Side-chain substitutions in a nanobody against a bacterial DUF2479 protein

The target is a bacterial DUF2479 domain-containing protein: MVDRIKLVQNDTGPQIRVVLSDQVTGNPIDLTGATVTLNFREVDGTTALFSRLAFINPEYAPSGIAYIEWEPGDLDVPAGDYEGEIEVVNATGARETIYEKLRFRVREEIA

The starting binder is a 113-residue nanobody: QVQLQESGGGLVQPGGSLRLSCAASGTSISSYQMGWYRQAPGKERELVASINSNGRTGYAESVEGRFTISRDNVKNTLYLQMNSLKPEDTAMYYCRDMEKMSWGQGTQVTVSS

Structure prediction before any mutation:
Amino acid sequence: MVDRIKLVQNDTGPQIRVVLSDQVTGNPIDLTGATVTLNFREVDGTTALFSRLAFINPEYAPSGIAYIEWEPGDLDVPAGDYEGEIEVVNATGARETIYEKLRFRVREEIA
Amino acid sequence: QVQLQESGGGLVQPGGSLRLSCAASGTSISSYQMGWYRQAPGKERELVASINSNGRTGYAESVEGRFTISRDNVKNTLYLQMNSLKPEDTAMYYCRDMEKMSWGQGTQVTVSS
Repeated sequence: MVDRIKLVQNDTGPQIRVVLSDQVTGNPIDLTGATVTLNFREVDGTTALFSRLAFINPEYAPSGIAYIEWEPGDLDVPAGDYEGEIEVVNATGARETIYEKLRFRVREEIA
Repeated sequence: QVQLQESGGGLVQPGGSLRLSCAASGTSISSYQMGWYRQAPGKERELVASINSNGRTGYAESVEGRFTISRDNVKNTLYLQMNSLKPEDTAMYYCRDMEKMSWGQGTQVTVSS
């Protein structure tokens, strides 16, 4: 179980490294030629607050590694719990949703 | 409608350099992750360089240290500077807007004595 990822309101600096694996085999998903999208929403929500394309470094793509980076405004959200659903679209256009969701906790920015 | 047009390919000797360009319209390249791919005859298309909206870059191991991806947001143009070219770099090179699944037409790079 991945623990809840801790975030601060309005941060853009933290990078989150994710390792994507085939649920059945445990082998890394080859991300060469793929795109990886995070759909970020409130827990219990029905609609993503935003969708963010993960960074694909070609050196690590065969190992199932992608990097989630935040744009200005992404974390301009109330403090609370959030979840992320990851979608992978491979080079041929086939779409896969990663079953296990990421879990986030956003705390208030003091300054 | 996103449109991507590559240019700058050609015939070059080993050790030489080329700069590829990809002119974009219908999108702002600064807002999306862009990539350069290549495809040699009989091989799969491979991602060789990427750049995201924050300017972070990544390279395939086979080109690390020799290729540099960059962009000019004023001209809305993506570049691939290719140095120390090898015969193994011979391929059709494509730029791609990775969020929109859009491809250019490609530009041929041939490295031969």

The site on the target includes strand residues Thr35, Leu53 and Val89, helical Pro58 and Glu59, and loop residues such as Gly33, Ala54 to Asn57 and Glu69 to Glu71. Numbering is sequential along each chain, with no antibody scheme. Nothing here has been assayed: all structures and effects on binding are model predictions. The starting nanobody, which the model cannot place reliably on the target, is the initial running best.

R56K, in CDR2, underperforms in silico. Lysine keeps the positive charge but lacks arginine's flat guanidinium group. Neither version docks convincingly, so no particular contact can be blamed.

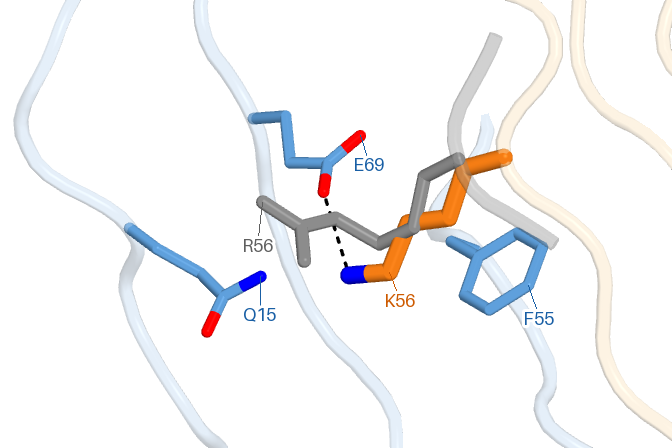
R56K near target Gln15, Phe55 and Glu69, with the old side chain gray, the new one orange and target residues blue. Here and below, any dashes link polar atoms that lie close in one sampled model; some don't hold up in repeat predictions, and the text doesn't count them.

With T57S, also in CDR2, predicted binding is unchanged. Serine keeps the hydroxyl, sheds a methyl group and only grazes target Phe55. The starting design remains the running best.

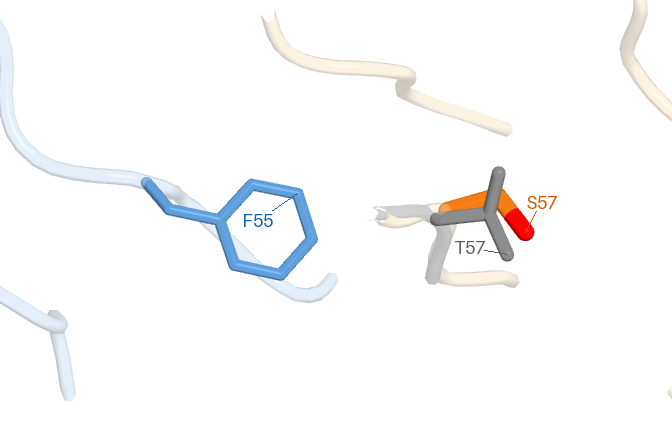
T57S with target Phe55.

The CDR1 substitution Q33L gives a predicted loss. Leucine cannot form the hydrogen bonds of glutamine's amide, but with both poses uncertain, that explanation is tentative.

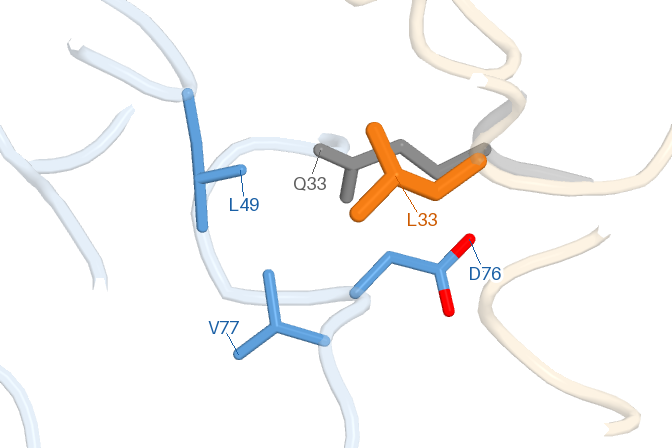
Q33L near target Leu49, Asp76 and Val77, with the old binder laid onto the new pose.

N52S, in CDR2, is predicted to be harmless. The smaller serine packs against target Phe55, but this brings no advantage, and asparagine stays.

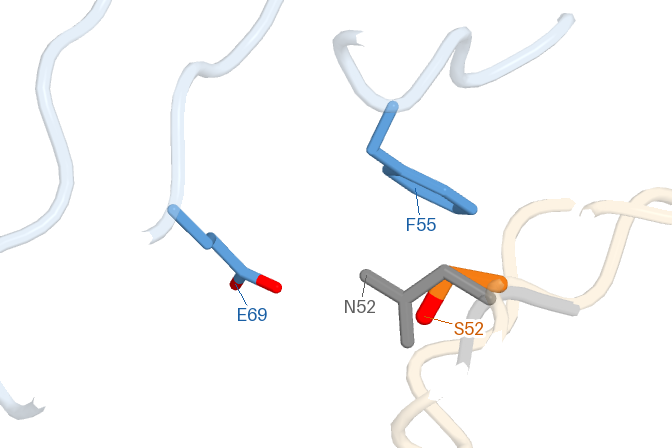
N52S with target Phe55 and Glu69.

S50N leaves predicted binding about where it was. This CDR2 side chain grows a little and stays polar, and the placement on the target remains uncertain. Serine is retained.

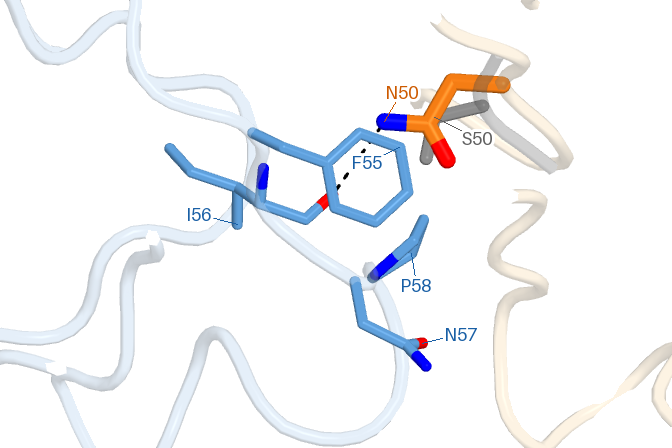
S50N beside target Phe55, Ile56, Asn57 and Pro58.

Y32N, in CDR1, produces a large predicted gain and becomes the running best. The nanobody now has a credible pose, yet its Asn32 makes no consistent contact with the target, so direct contacts do not explain the result. Removing the bulky ring may let the loop settle or clear the way for neighboring residues.

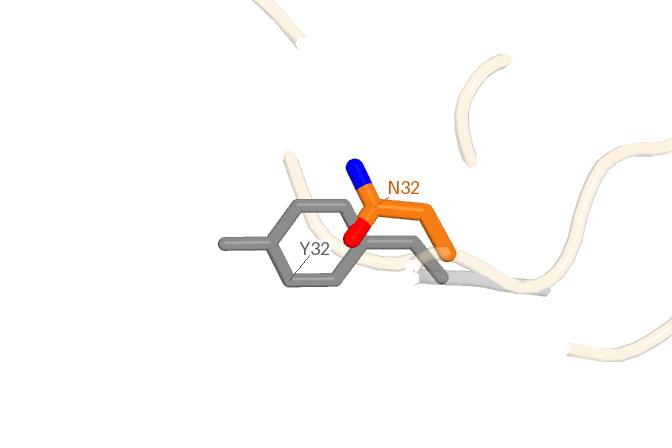
Y32N, with no target residue close enough to be drawn.

S50M makes the nanobody much less likely to bind, by the model. In the running best, Ser50 hydrogen-bonds to the backbone of target Ile56; with methionine, the pose becomes unreliable. Methionine has no hydroxyl and may be too long for the space. The earlier tolerance of asparagine fits a preference for small polar residues, although that design had no settled pose to lose.

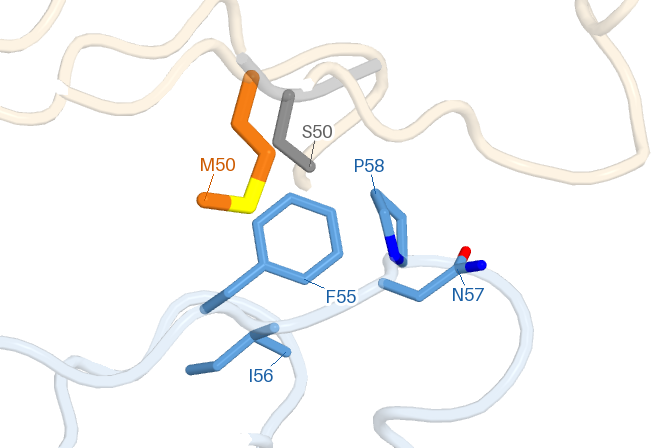
S50M beside target Phe55, Ile56, Asn57 and Pro58.

The CDR3 pair M98E/E99D outperforms the running best in silico and replaces it. Binder Met98 packed against target Thr35, whereas Glu98 only brushes Thr35 and Leu53. Binder Asp99 rests on Leu53, as the glutamate did. Elsewhere, binder Ser50 gains packing against target Phe55, which suggests a small shift in how the nanobody sits. Neither substitution can be credited alone.

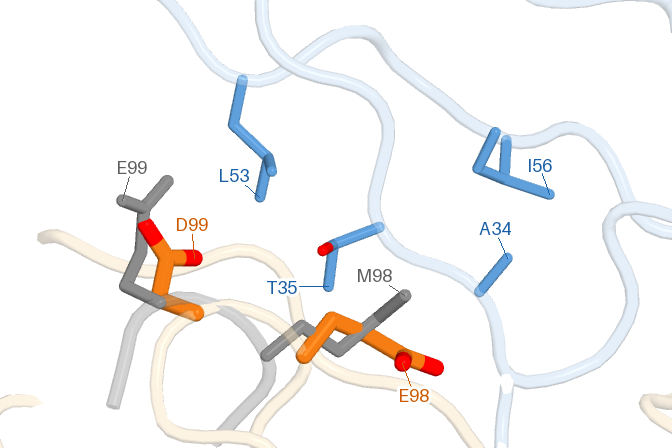
M98E/E99D with target Ala34, Thr35, Leu53 and Ile56.

E98D is predicted to be harmful. Aspartate keeps the charge with one less methylene and makes the same glancing contacts with target Thr35 and Leu53. The contacts leave the loss unexplained, and Glu98 stays.

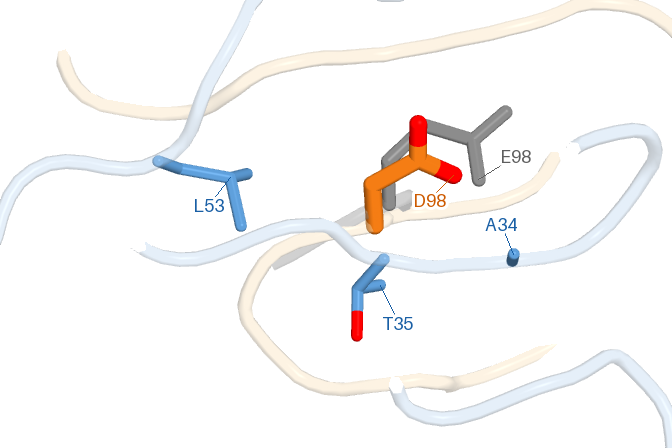
E98D with target Ala34, Thr35 and Leu53.

With S53T/R56S in CDR2, predicted binding is sharply reduced. In the running best, Ser53 hydrogen-bonds to target Glu71, while Arg56 packs against target Phe55 and Glu69 and forms a salt bridge with the latter. The variant has no dependable pose. Losing a long cation beside an acidic loop is a plausible cause, but threonine's added methyl group could also contribute.

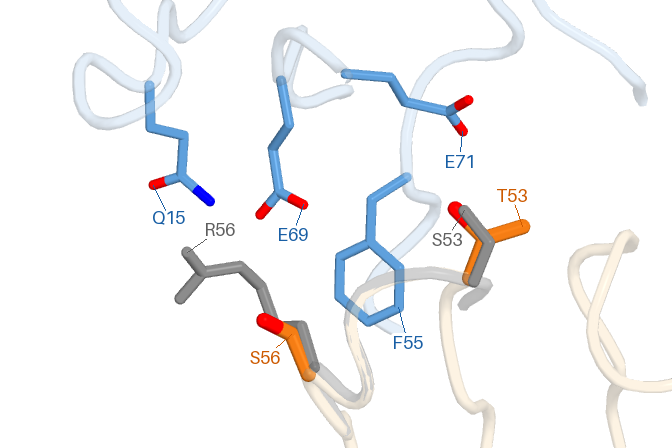
S53T/R56S near target Gln15, Phe55, Glu69 and Glu71, with the variant laid onto the earlier design's pose.

N54R, in CDR2, makes no appreciable difference in silico. Binder Asn54 hydrogen-bonds to target Glu69. Arginine instead packs against Glu69 and reaches the backbone of target Thr12 and Trp70 with hydrogen bonds. The exchange appears to be an even one, and Asn54 is kept.

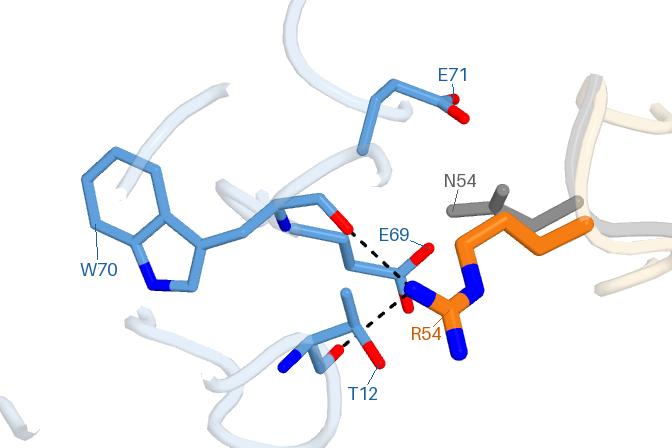
N54R with target Thr12, Glu69, Trp70 and Glu71.

D99I brings a predicted loss. Both side chains pack against target Leu53, so the contacts offer no explanation. Isoleucine might seem the natural partner for leucine, but aspartate may better suit the shape or solvent exposure of CDR3.

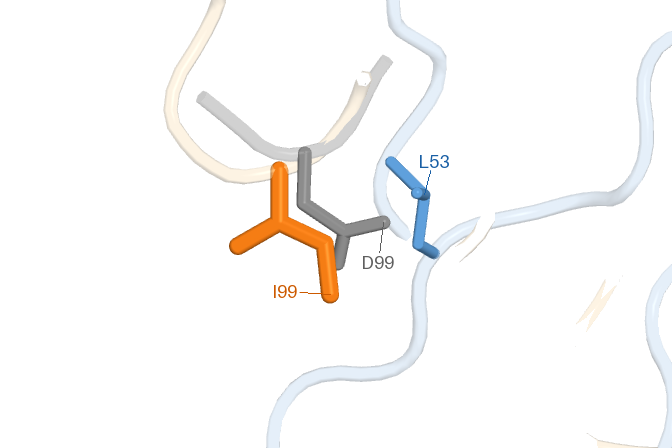
D99I with target Leu53.

Q33M/Y59W, spanning CDR1 and CDR2, underperforms badly in silico. Binder Gln33 hydrogen-bonds to the backbone of target Ala54 and Ile56 and packs against Phe55, while binder Tyr59 lightly touches target Asn57, Pro58 and Glu59. The model cannot place the variant with confidence. Methionine, like the leucine tried earlier, lacks the amide for those bonds, though the larger tryptophan may share the blame.

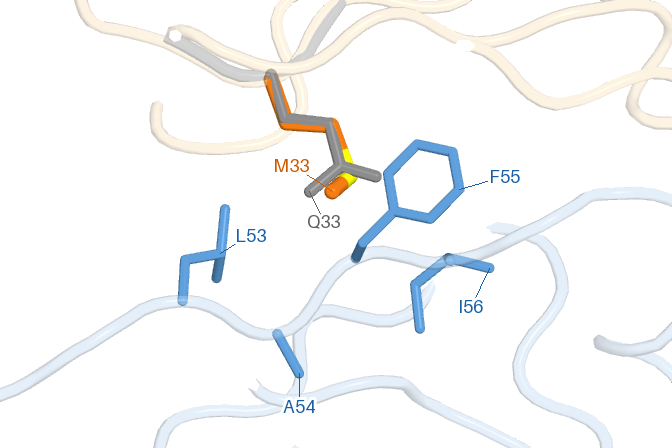
Q33M near target Leu53, Ala54, Phe55 and Ile56, with the variant laid onto the earlier design's pose.

For R56K/G58W in CDR2, the predicted loss is large. No reliable pose remains to show whether lysine can reproduce binder Arg56's packing and salt bridge. Binder Gly58 just touches target Phe55, Asn57 and Pro58, where a tryptophan might not fit. R56K alone was unfavorable in the starting design, so both substitutions may contribute.

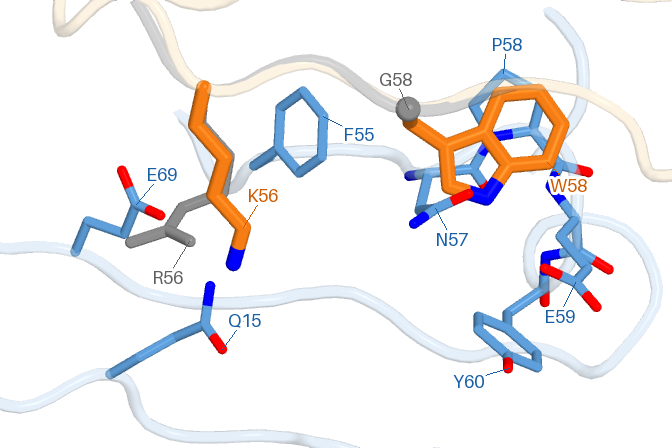
R56K/G58W near target Phe55, Asn57, Pro58, Glu59 and Glu69, with the variant laid onto the earlier design's pose.

R56F reduces predicted binding. Phenylalanine still packs against target Glu69 but loses the salt bridge and the contact with target Phe55. Since lysine also fared worse, arginine's value probably lies in its combination of charge, reach and a flat packing surface.

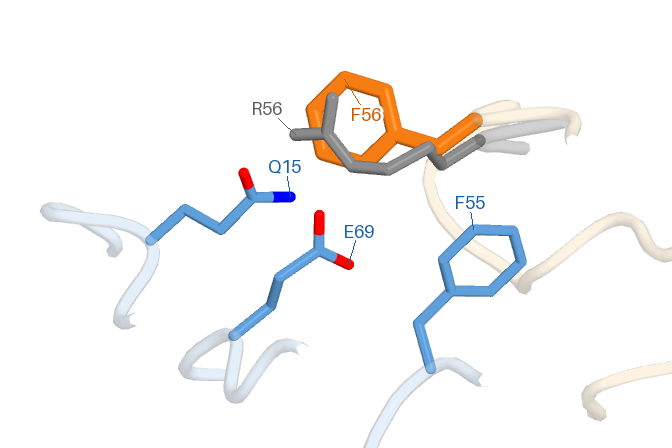
R56F with target Gln15, Phe55 and Glu69.

The CDR3 substitution M101R is predicted to be helpful and becomes the running best. Methionine packed against target Thr35. Arginine keeps that packing, adds a hydrogen bond to Thr35 and extends to target Val89. Its long stem and polar tip seem well suited to a strand surface offering both hydroxyl and methyl groups.

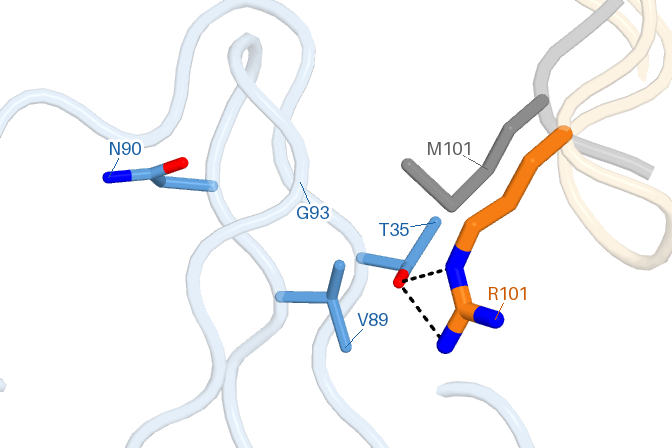
M101R with target Thr35, Val89, Asn90 and Gly93.

The best design overall carries Y32N/M98E/E99D/M101R: QVQLQESGGGLVQPGGSLRLSCAASGTSISSNQMGWYRQAPGKERELVASINSNGRTGYAESVEGRFTISRDNVKNTLYLQMNSLKPEDTAMYYCRDEDKRSWGQGTQVTVSS

It far outperforms the starting nanobody in silico, although its modelled interface is only moderately confident.

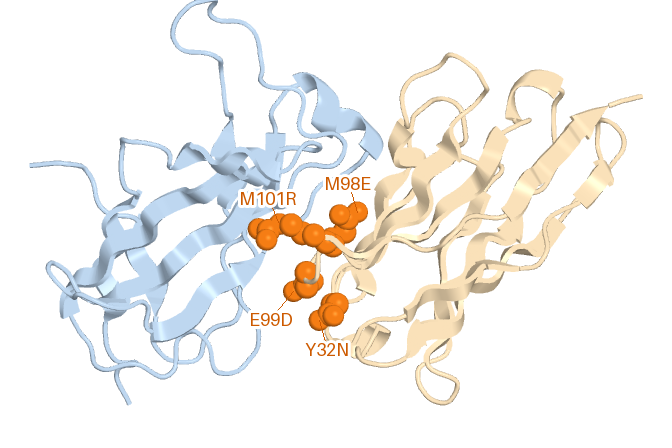
The whole final complex, with the target pale blue, the binder pale orange and side chains that differ from the start as orange spheres.

The predictions favor a binder that grips the target's Ala54 to Pro58 stretch with polar side chains. Binder Gln33 and Ser50 hydrogen-bond to its backbone and, with Asn52 and Arg56, pack around target Phe55. The target's acidic loop is met by hydrogen-bond donors and a positive charge: binder Asn52, Asn54 and Arg56 engage Glu69, and Ser53 engages Glu71. At target Thr35 and Val89, the model prefers a long side chain with a polar tip, binder Arg101.

Further modelled support comes from binder Tyr37 and Arg96 at target Gly33, binder Leu47 at target Pro58, and a backbone hydrogen bond between binder Tyr59 and target Glu59. Binder Glu64 lies near that same glutamate, a possible repulsion that remains untested.

On the binder, the predictions also favor asparagine over tyrosine at 32, and Glu98 paired with Asp99. They argue against nonpolar replacements at 33, 50 and 99, shortening Glu98 and replacing Arg56. Tryptophan at 58 or 59 and threonine at 53 are suspect too, though each appears only alongside another substitution.